The target was the TipAS antibiotic-recognition domain protein from Bacillota.

Target sequence: MLEALKEAMLSGDPAGEAAQRAADLHRQWLGFWWNHYSKEAHAGLARMYVEDERFKAYYDRVHPGAAEFLKEAILIYTGMKDR

Starting minibinder sequence: SPLSPEQQKIVKEYGEKAAKELGILENVARAEIVNSIMIFMDENGPDPDLDELKKYLEERIPYWKELLSQ

This is the structural model for those sequences.
């Protein structure tokens, strides 16, 4: 997932194919432990990536702004960007 | 690779605890716990001491509660 996020950051487009692939890989990693997938839970977690300083720092090690980029990619992936 | 059987039990236990304490859906809480475990393992190795992992998660829940109250 983190390698895919780094590649998607090079594109600069959270709606692009690379970013959406990274969001899907993130879903697959978490989906092994959820009872069932929900777009609301995925989007809720994505929003925490910029608010939880440890989550943010973890993803920002990949590239400056990576946590925000991943959040936007996931919000687009789930269809919940305007909510 | 998914988490070990012991780590999966921790996800269930702490997901339920976090959901109750934060007043959120259990699926959201489980996602927070899983992501926290993955970050912990990335920083400390793939087979962390379970007592240290539990202590780490115990500290995360009150932090999230404070964060959500802002």
């Amino acid at each position: 997932m983190l390698e895919a996020l780094k590649e998607a950051m090079l594109s600069g487009d959270p709606a692009g194919e690379a970013a959406q692939r990274a969001a899907d890989l993130h879903r697959q990693w978490l989906g092994f432990w959820w009872n069932h997938y929900s777009k609301e839970a995925h989007a809720g977690l994505a929003r925490m990536y910029v608010e939880d300083e440890r989550f943010k720092a973890y993803y920002d090690r990949v590239h400056p702004g990576a946590a925000e980029f991943l959040k936007e990619a996931i919000l687009i992936y789930t269809g919940m960007k305007d909510r | 690779s998914p988490l070990s059987p012991e780590q999966q039990k921790i996800v269930k236990e702490y997901g339920e605890k976090a959901a109750k304490e934060l007043g959120i859906l259990e699926n959201v809480a489980r996602a927070e716990i899983v992501n926290s475990i993955m970050i912990f393992m990335d920083e400390n190795g793939p087979d962390p001491d379970l007592d240290e992992l539990k202590k780490y998660l115990e500290e995360r829940i009150p932090y999230w509660k404070e964060l959500l109250s802002q």

All structures and binding outcomes described here were predicted by computation, and none was measured in an assay.

## Trial 1: position 34

Alanine in place of binder Val34 had a positive predicted effect, and the variant became the running best. This helix 2 position kept its contact with target Trp33 and exchanged target Leu30 for Trp29, while binder Val11 also reached Trp33. The smaller side chain may have let the binder settle closer to these bulky rings.

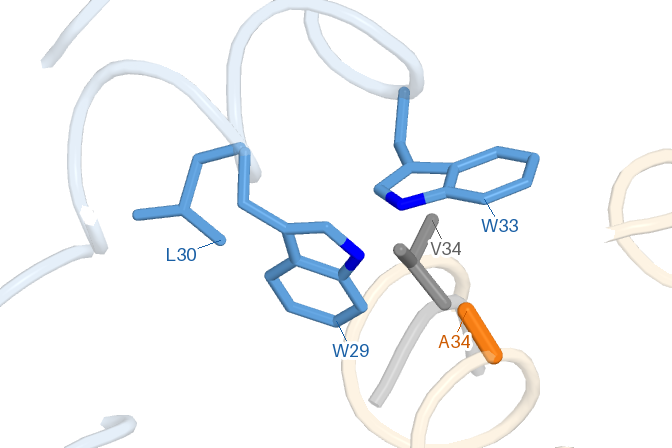
Alanine (orange) in place of binder Val34 (gray), with target Trp29, Leu30 and Trp33 (blue). These views use one predicted model apiece and draw its polar contacts as dashes; a bond that most other predictions lack is treated as absent in the text.

## Trial 2: positions 63 and 67

Arginine in place of binder Tyr63, with phenylalanine in place of Leu67, had a strongly negative predicted effect. In helix 3, the tyrosine had hydrogen-bonded to the backbone of target Glu53, and the leucine had rested against target Met48 and Glu51. The variant could not be placed reliably, so its contacts offered no explanation.

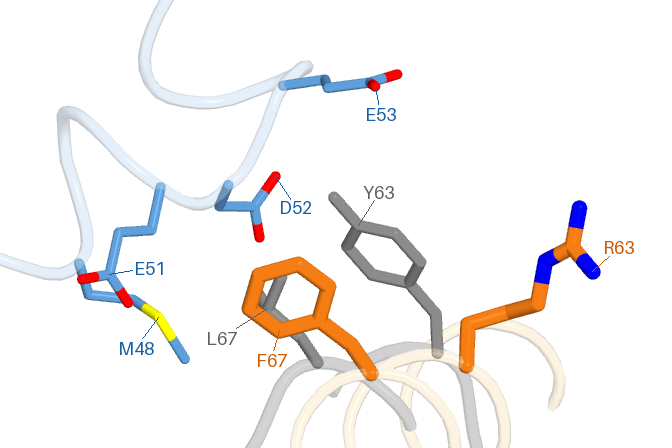
Binder substitutions Arg63 and Phe67 overlaid on the earlier pose, with target Met48, Glu51, Asp52 and Glu53.

## Trial 3: position 42

With glutamate in place of binder Asp42, the predicted effect was negative. This helix 2 residue still met target Tyr58 but lost its salt bridge to target Arg61. Since the charge was unchanged, the longer side chain probably positioned it less well.

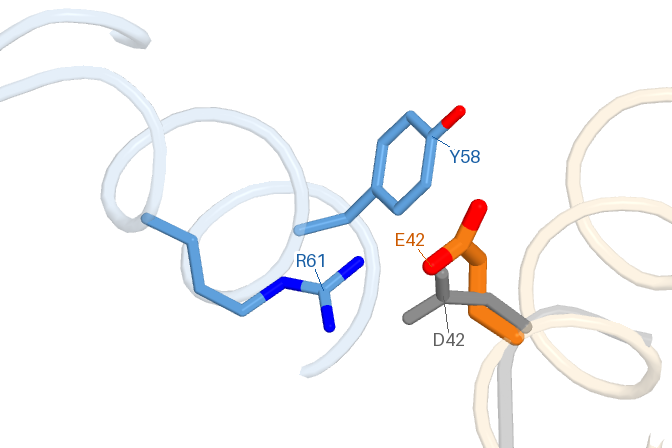
Glutamate in place of binder Asp42, with target Tyr58 and Arg61.

## Trial 4: position 2

The predicted effect of lysine in place of binder Pro2 was negative. Neither residue made a persistent target contact from this N-terminal loop, so the contacts did not explain the result.

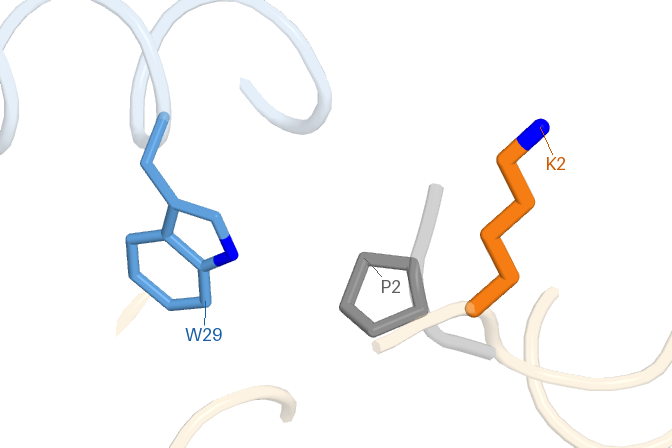
Lysine in place of binder Pro2, with target Trp29.

## Trial 5: positions 3 and 63

Valine in place of binder Leu3 and tryptophan in place of Tyr63 together had a strongly negative predicted effect. Valine retained the loop's contact with target Trp33. The new tryptophan only grazed target Asp52 and lacked tyrosine's hydrogen bond to the target Glu53 backbone, a plausible cause that was not tested alone.

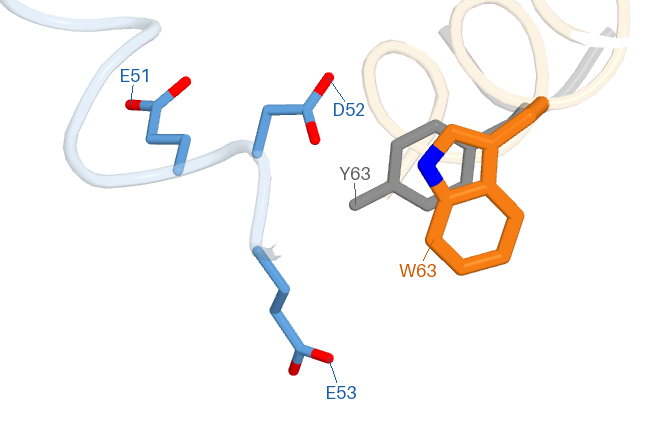
Tryptophan in place of binder Tyr63, with target Glu51, Asp52 and Glu53.

## Trial 6: position 31

Glutamate in place of binder Ala31 produced a large negative predicted effect. The alanine, in helix 2, had touched target Leu45, whereas the variant had no dependable binding geometry. A carboxylate was probably costly to bury in this largely nonpolar region.

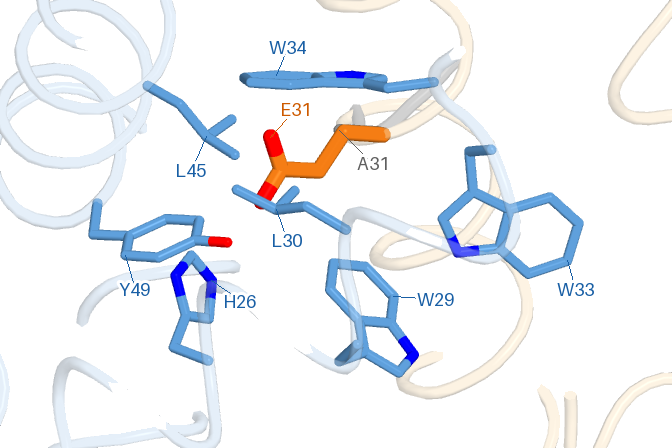
Glutamate in place of binder Ala31, overlaid on the earlier pose, with target Leu30, Trp33, Trp34 and Leu45.

## Trial 7: position 35

For tryptophan in place of binder Asn35, the predicted effect was strongly negative. From helix 2, asparagine had hydrogen-bonded to target Tyr49 and Tyr59 and contacted Phe55. No reliable complex emerged, suggesting that the bulky indole could not fit where a small polar group had sat.

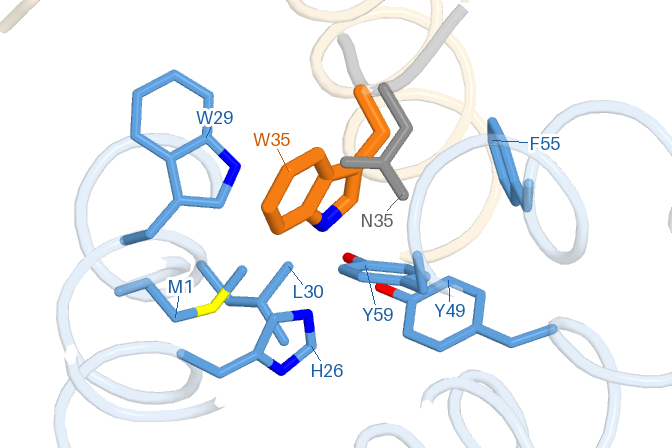
Tryptophan in place of binder Asn35, with target Trp29, Tyr49, Phe55 and Tyr59.

## Trial 8: position 31

Valine in place of binder Ala31 had a positive predicted effect and was carried forward. Where alanine had reached only target Leu45, valine also met Trp29, Leu30, Trp33 and Trp34. Given the earlier glutamate result, this pocket appeared to reward a modest increase in nonpolar bulk.

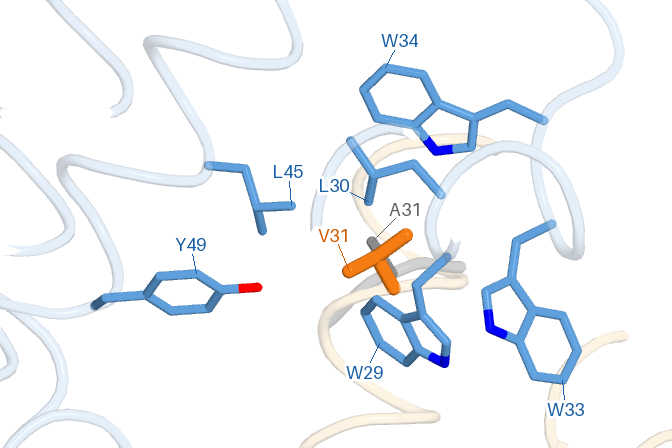
Valine in place of binder Ala31, with target Trp29, Leu30, Trp33, Trp34 and Leu45.

## Trial 9: positions 27 and 35

With aspartate in place of both binder Asn27 and Asn35, the predicted effect was strongly positive, and both substitutions entered the running best. In helix 2, Asp27 kept the packing and backbone hydrogen bond with target Trp34 and added a bond to the backbone of the target's own Asn35.

Binder Asp35 stayed against target Phe55, kept the hydrogen bond to target Tyr49 and gained one to Trp29. A carboxylate can accept hydrogen bonds from both a tyrosine hydroxyl and an indole NH, which may explain its fit, although neither substitution was isolated.

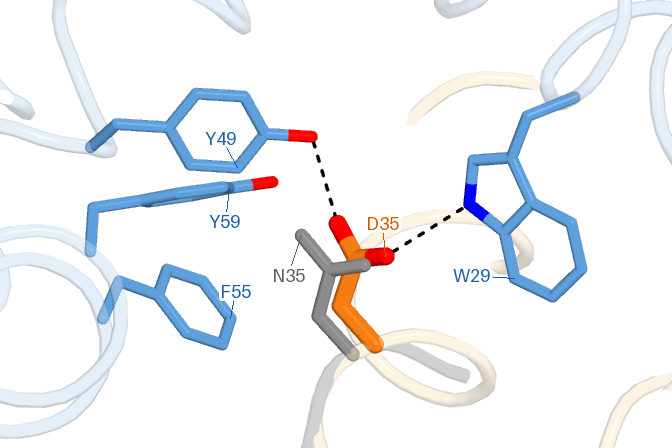
Aspartate in place of binder Asn35, with target Trp29, Tyr49, Phe55 and Tyr59.

## Trial 10: positions 39 and 60

Combining valine in place of binder Ile39 with tyrosine in place of Arg60 gave a strongly negative predicted effect. Valine preserved the helix 2 contacts with target Phe55 and Tyr58. In helix 3, Tyr60 still lay against target Arg54, but the salt bridge to target Asp52 disappeared, as did binder Tyr63's hydrogen bond to the target backbone. These polar losses may have mattered, though valine could also have contributed.

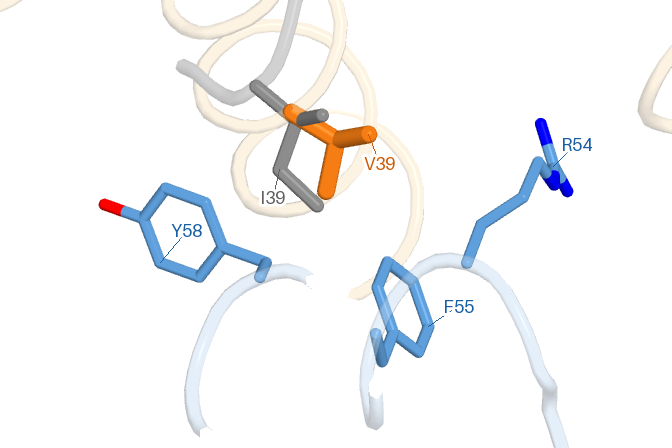
Valine in place of binder Ile39, with target Arg54, Phe55 and Tyr58.

## Trial 11: positions 22, 32 and 38

The binder received alanine in place of Leu22, methionine in place of Glu32 and leucine in place of Met38. The predicted effect was positive, and all three were retained. Position 22, in helix 1, had no lasting target contact before or after, and position 38, in helix 2, stayed against target Trp29.

Glu32 had only skimmed target Leu45, Met48 and Phe55, whereas methionine settled against Met48 and Phe55. Binder Val28 also gained contact with target Ala41 and Leu45. Exchanging a charge for a flexible nonpolar chain plausibly suited this hydrophobic patch, but its share of the gain was unknown.

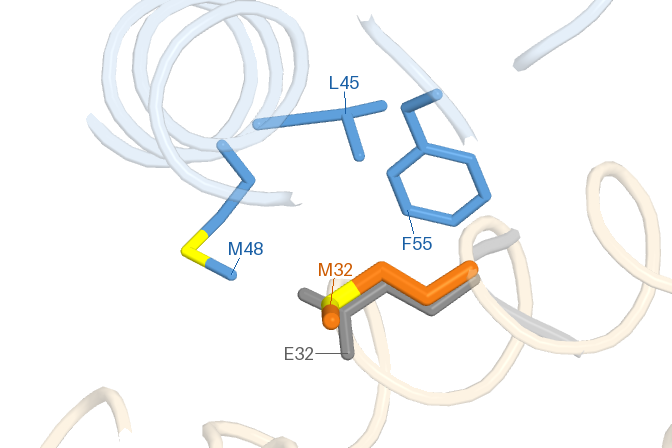
Methionine in place of binder Glu32, with target Leu45, Met48 and Phe55.

## Trial 12: position 68

Phenylalanine in place of binder Leu68 had a negative predicted effect. From helix 3, the ring engaged target Met48, which leucine had only brushed, but binder Val28 lost contact with target Leu45. The added bulk may have disturbed neighbouring packing.

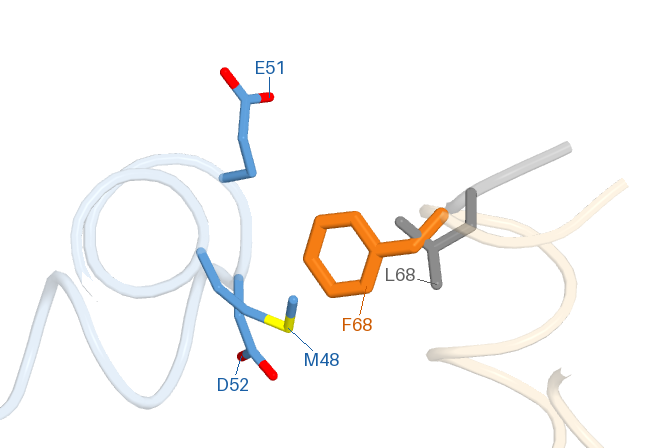
Phenylalanine in place of binder Leu68, with target Met48, Glu51 and Asp52.

## Trial 13: position 39

The predicted effect of proline in place of binder Ile39 was strongly negative. Proline still touched target Tyr58 but no longer Phe55, and the salt bridges from binder Asp42 and Glu43 to target Arg61 and Arg54, respectively, were lost. Lacking a backbone NH, proline probably distorted this stretch of helix 2.

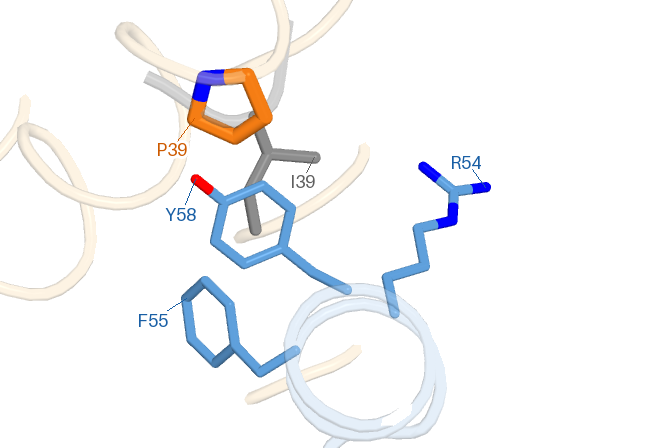
Proline in place of binder Ile39, with target Arg54, Phe55 and Tyr58.

## Trial 14: positions 27, 34 and 67

Proline in place of binder Asp27, with glutamate in place of both Ala34 and Leu67, had a large negative predicted effect. Positions 27 and 34 kept their contacts with the target tryptophans, but position 67 lost target Glu51, perhaps through charge repulsion. Binder Asp35 also lost its hydrogen bond to target Trp29 and its packing against Tyr49. The adjacent new carboxylate may have unsettled it, but the substitutions could not be separated.

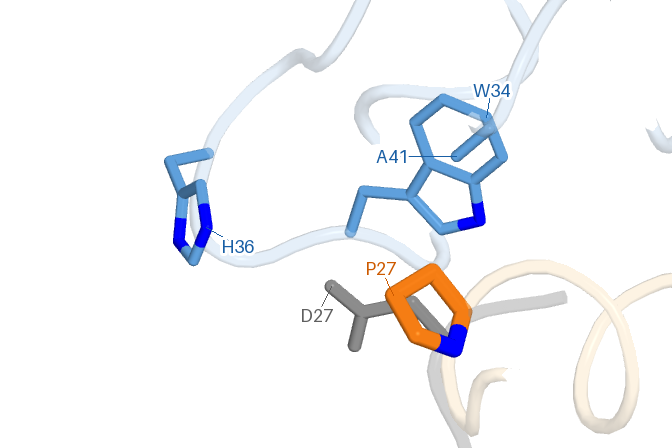
Proline in place of binder Asp27, with target Trp34, His36 and Ala41.

## Trial 15: positions 3 and 60

With phenylalanine in place of binder Leu3 and glutamine in place of Arg60, the predicted effect was negative. Phenylalanine reached target Trp29 as well as Trp33. Glutamine traded the salt bridge with target Asp52 for a hydrogen bond to target Arg54, which lost its own salt bridge to binder Glu43. The new contacts may not have offset the missing charge pairs.

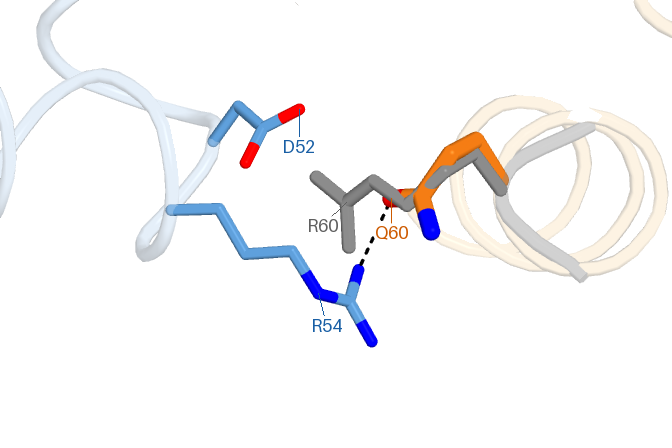
Glutamine in place of binder Arg60, with target Asp52 and Arg54.

## Trial 16: positions 27, 60 and 67

Histidine in place of binder Asp27, alanine in place of Arg60 and tryptophan in place of Leu67 gave a strongly negative predicted effect. Histidine preserved the interactions with target Trp34, and tryptophan met target Met48 in addition to Glu51. Alanine scarcely reached target Arg54, and the salt bridges to target Asp52 and Arg54 both vanished. This again suggested a role for binder Arg60, without isolating it.

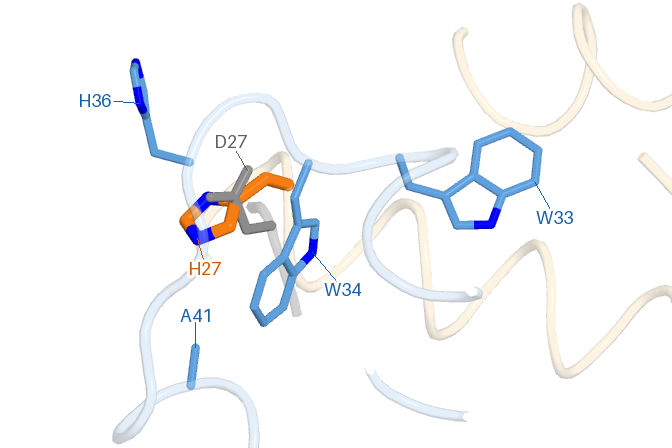
Histidine in place of binder Asp27, with target Trp33, Trp34, His36 and Ala41.

## Trial 17: positions 3 and 68

For glycine in place of binder Leu3 and alanine in place of Leu68, the predicted effect was negative. Position 3 lost target Trp33, and position 68 lost its marginal contact with target Met48. Binder Pro2 gained contact with target Phe32 and Trp33, apparently without making up for the missing leucines.

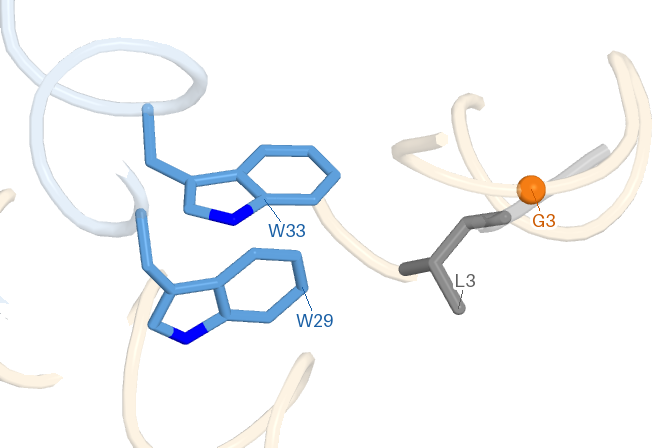
Glycine in place of binder Leu3, with target Trp29 and Trp33.

## The final design

The best design overall came from trial 11, and its predicted binding was far better than that of the start. It carried the substitutions Ala22, Asp27, Val31, Met32, Ala34, Asp35 and Leu38.

Final sequence: SPLSPEQQKIVKEYGEKAAKEAGILEDVARVMIADSILIFMDENGPDPDLDELKKYLEERIPYWKELLSQ

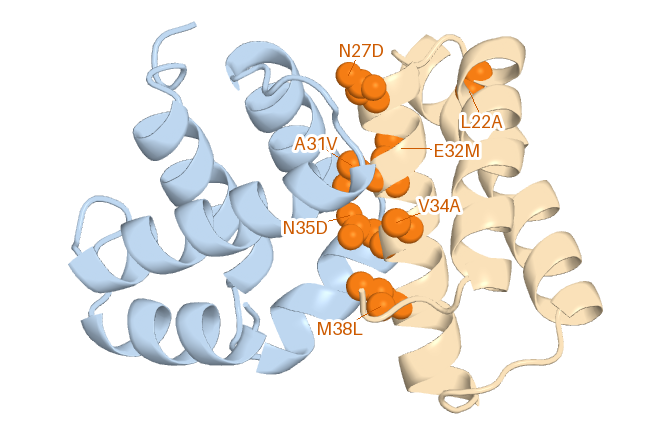
The final complex, with the target in pale blue, the binder in pale orange and side chains that differ from the start as orange spheres.

## What the predictions favored

The predictions favored a binder whose helix 2 matched the target's aromatic surface in size and polarity. Single substitutions supported valine at binder position 31, among target Leu30, Trp33, Trp34 and Leu45, and a small alanine at 34, against target Trp29 and Trp33. Combined substitutions supported aspartate at 27 and 35, the latter accepting hydrogen bonds from target Trp29 and Tyr49, and a nonpolar chain at 32, against target Met48 and Phe55.

Around this core, the predictions favored keeping binder Leu3 against target Trp33, binder Ile39 against target Phe55 and Tyr58, and the short binder Asp42 paired with target Arg61. They also favored binder Arg60 and Tyr63, bonded to target Asp52 and the Glu53 backbone respectively, although these residues, like Leu3, were never changed alone. They disfavored a negative charge at binder position 31, a large ring at 35 or 68, proline at 39 and lysine at 2. Added aromatic contacts at the edge brought no net predicted benefit when existing packing or salt bridges were lost.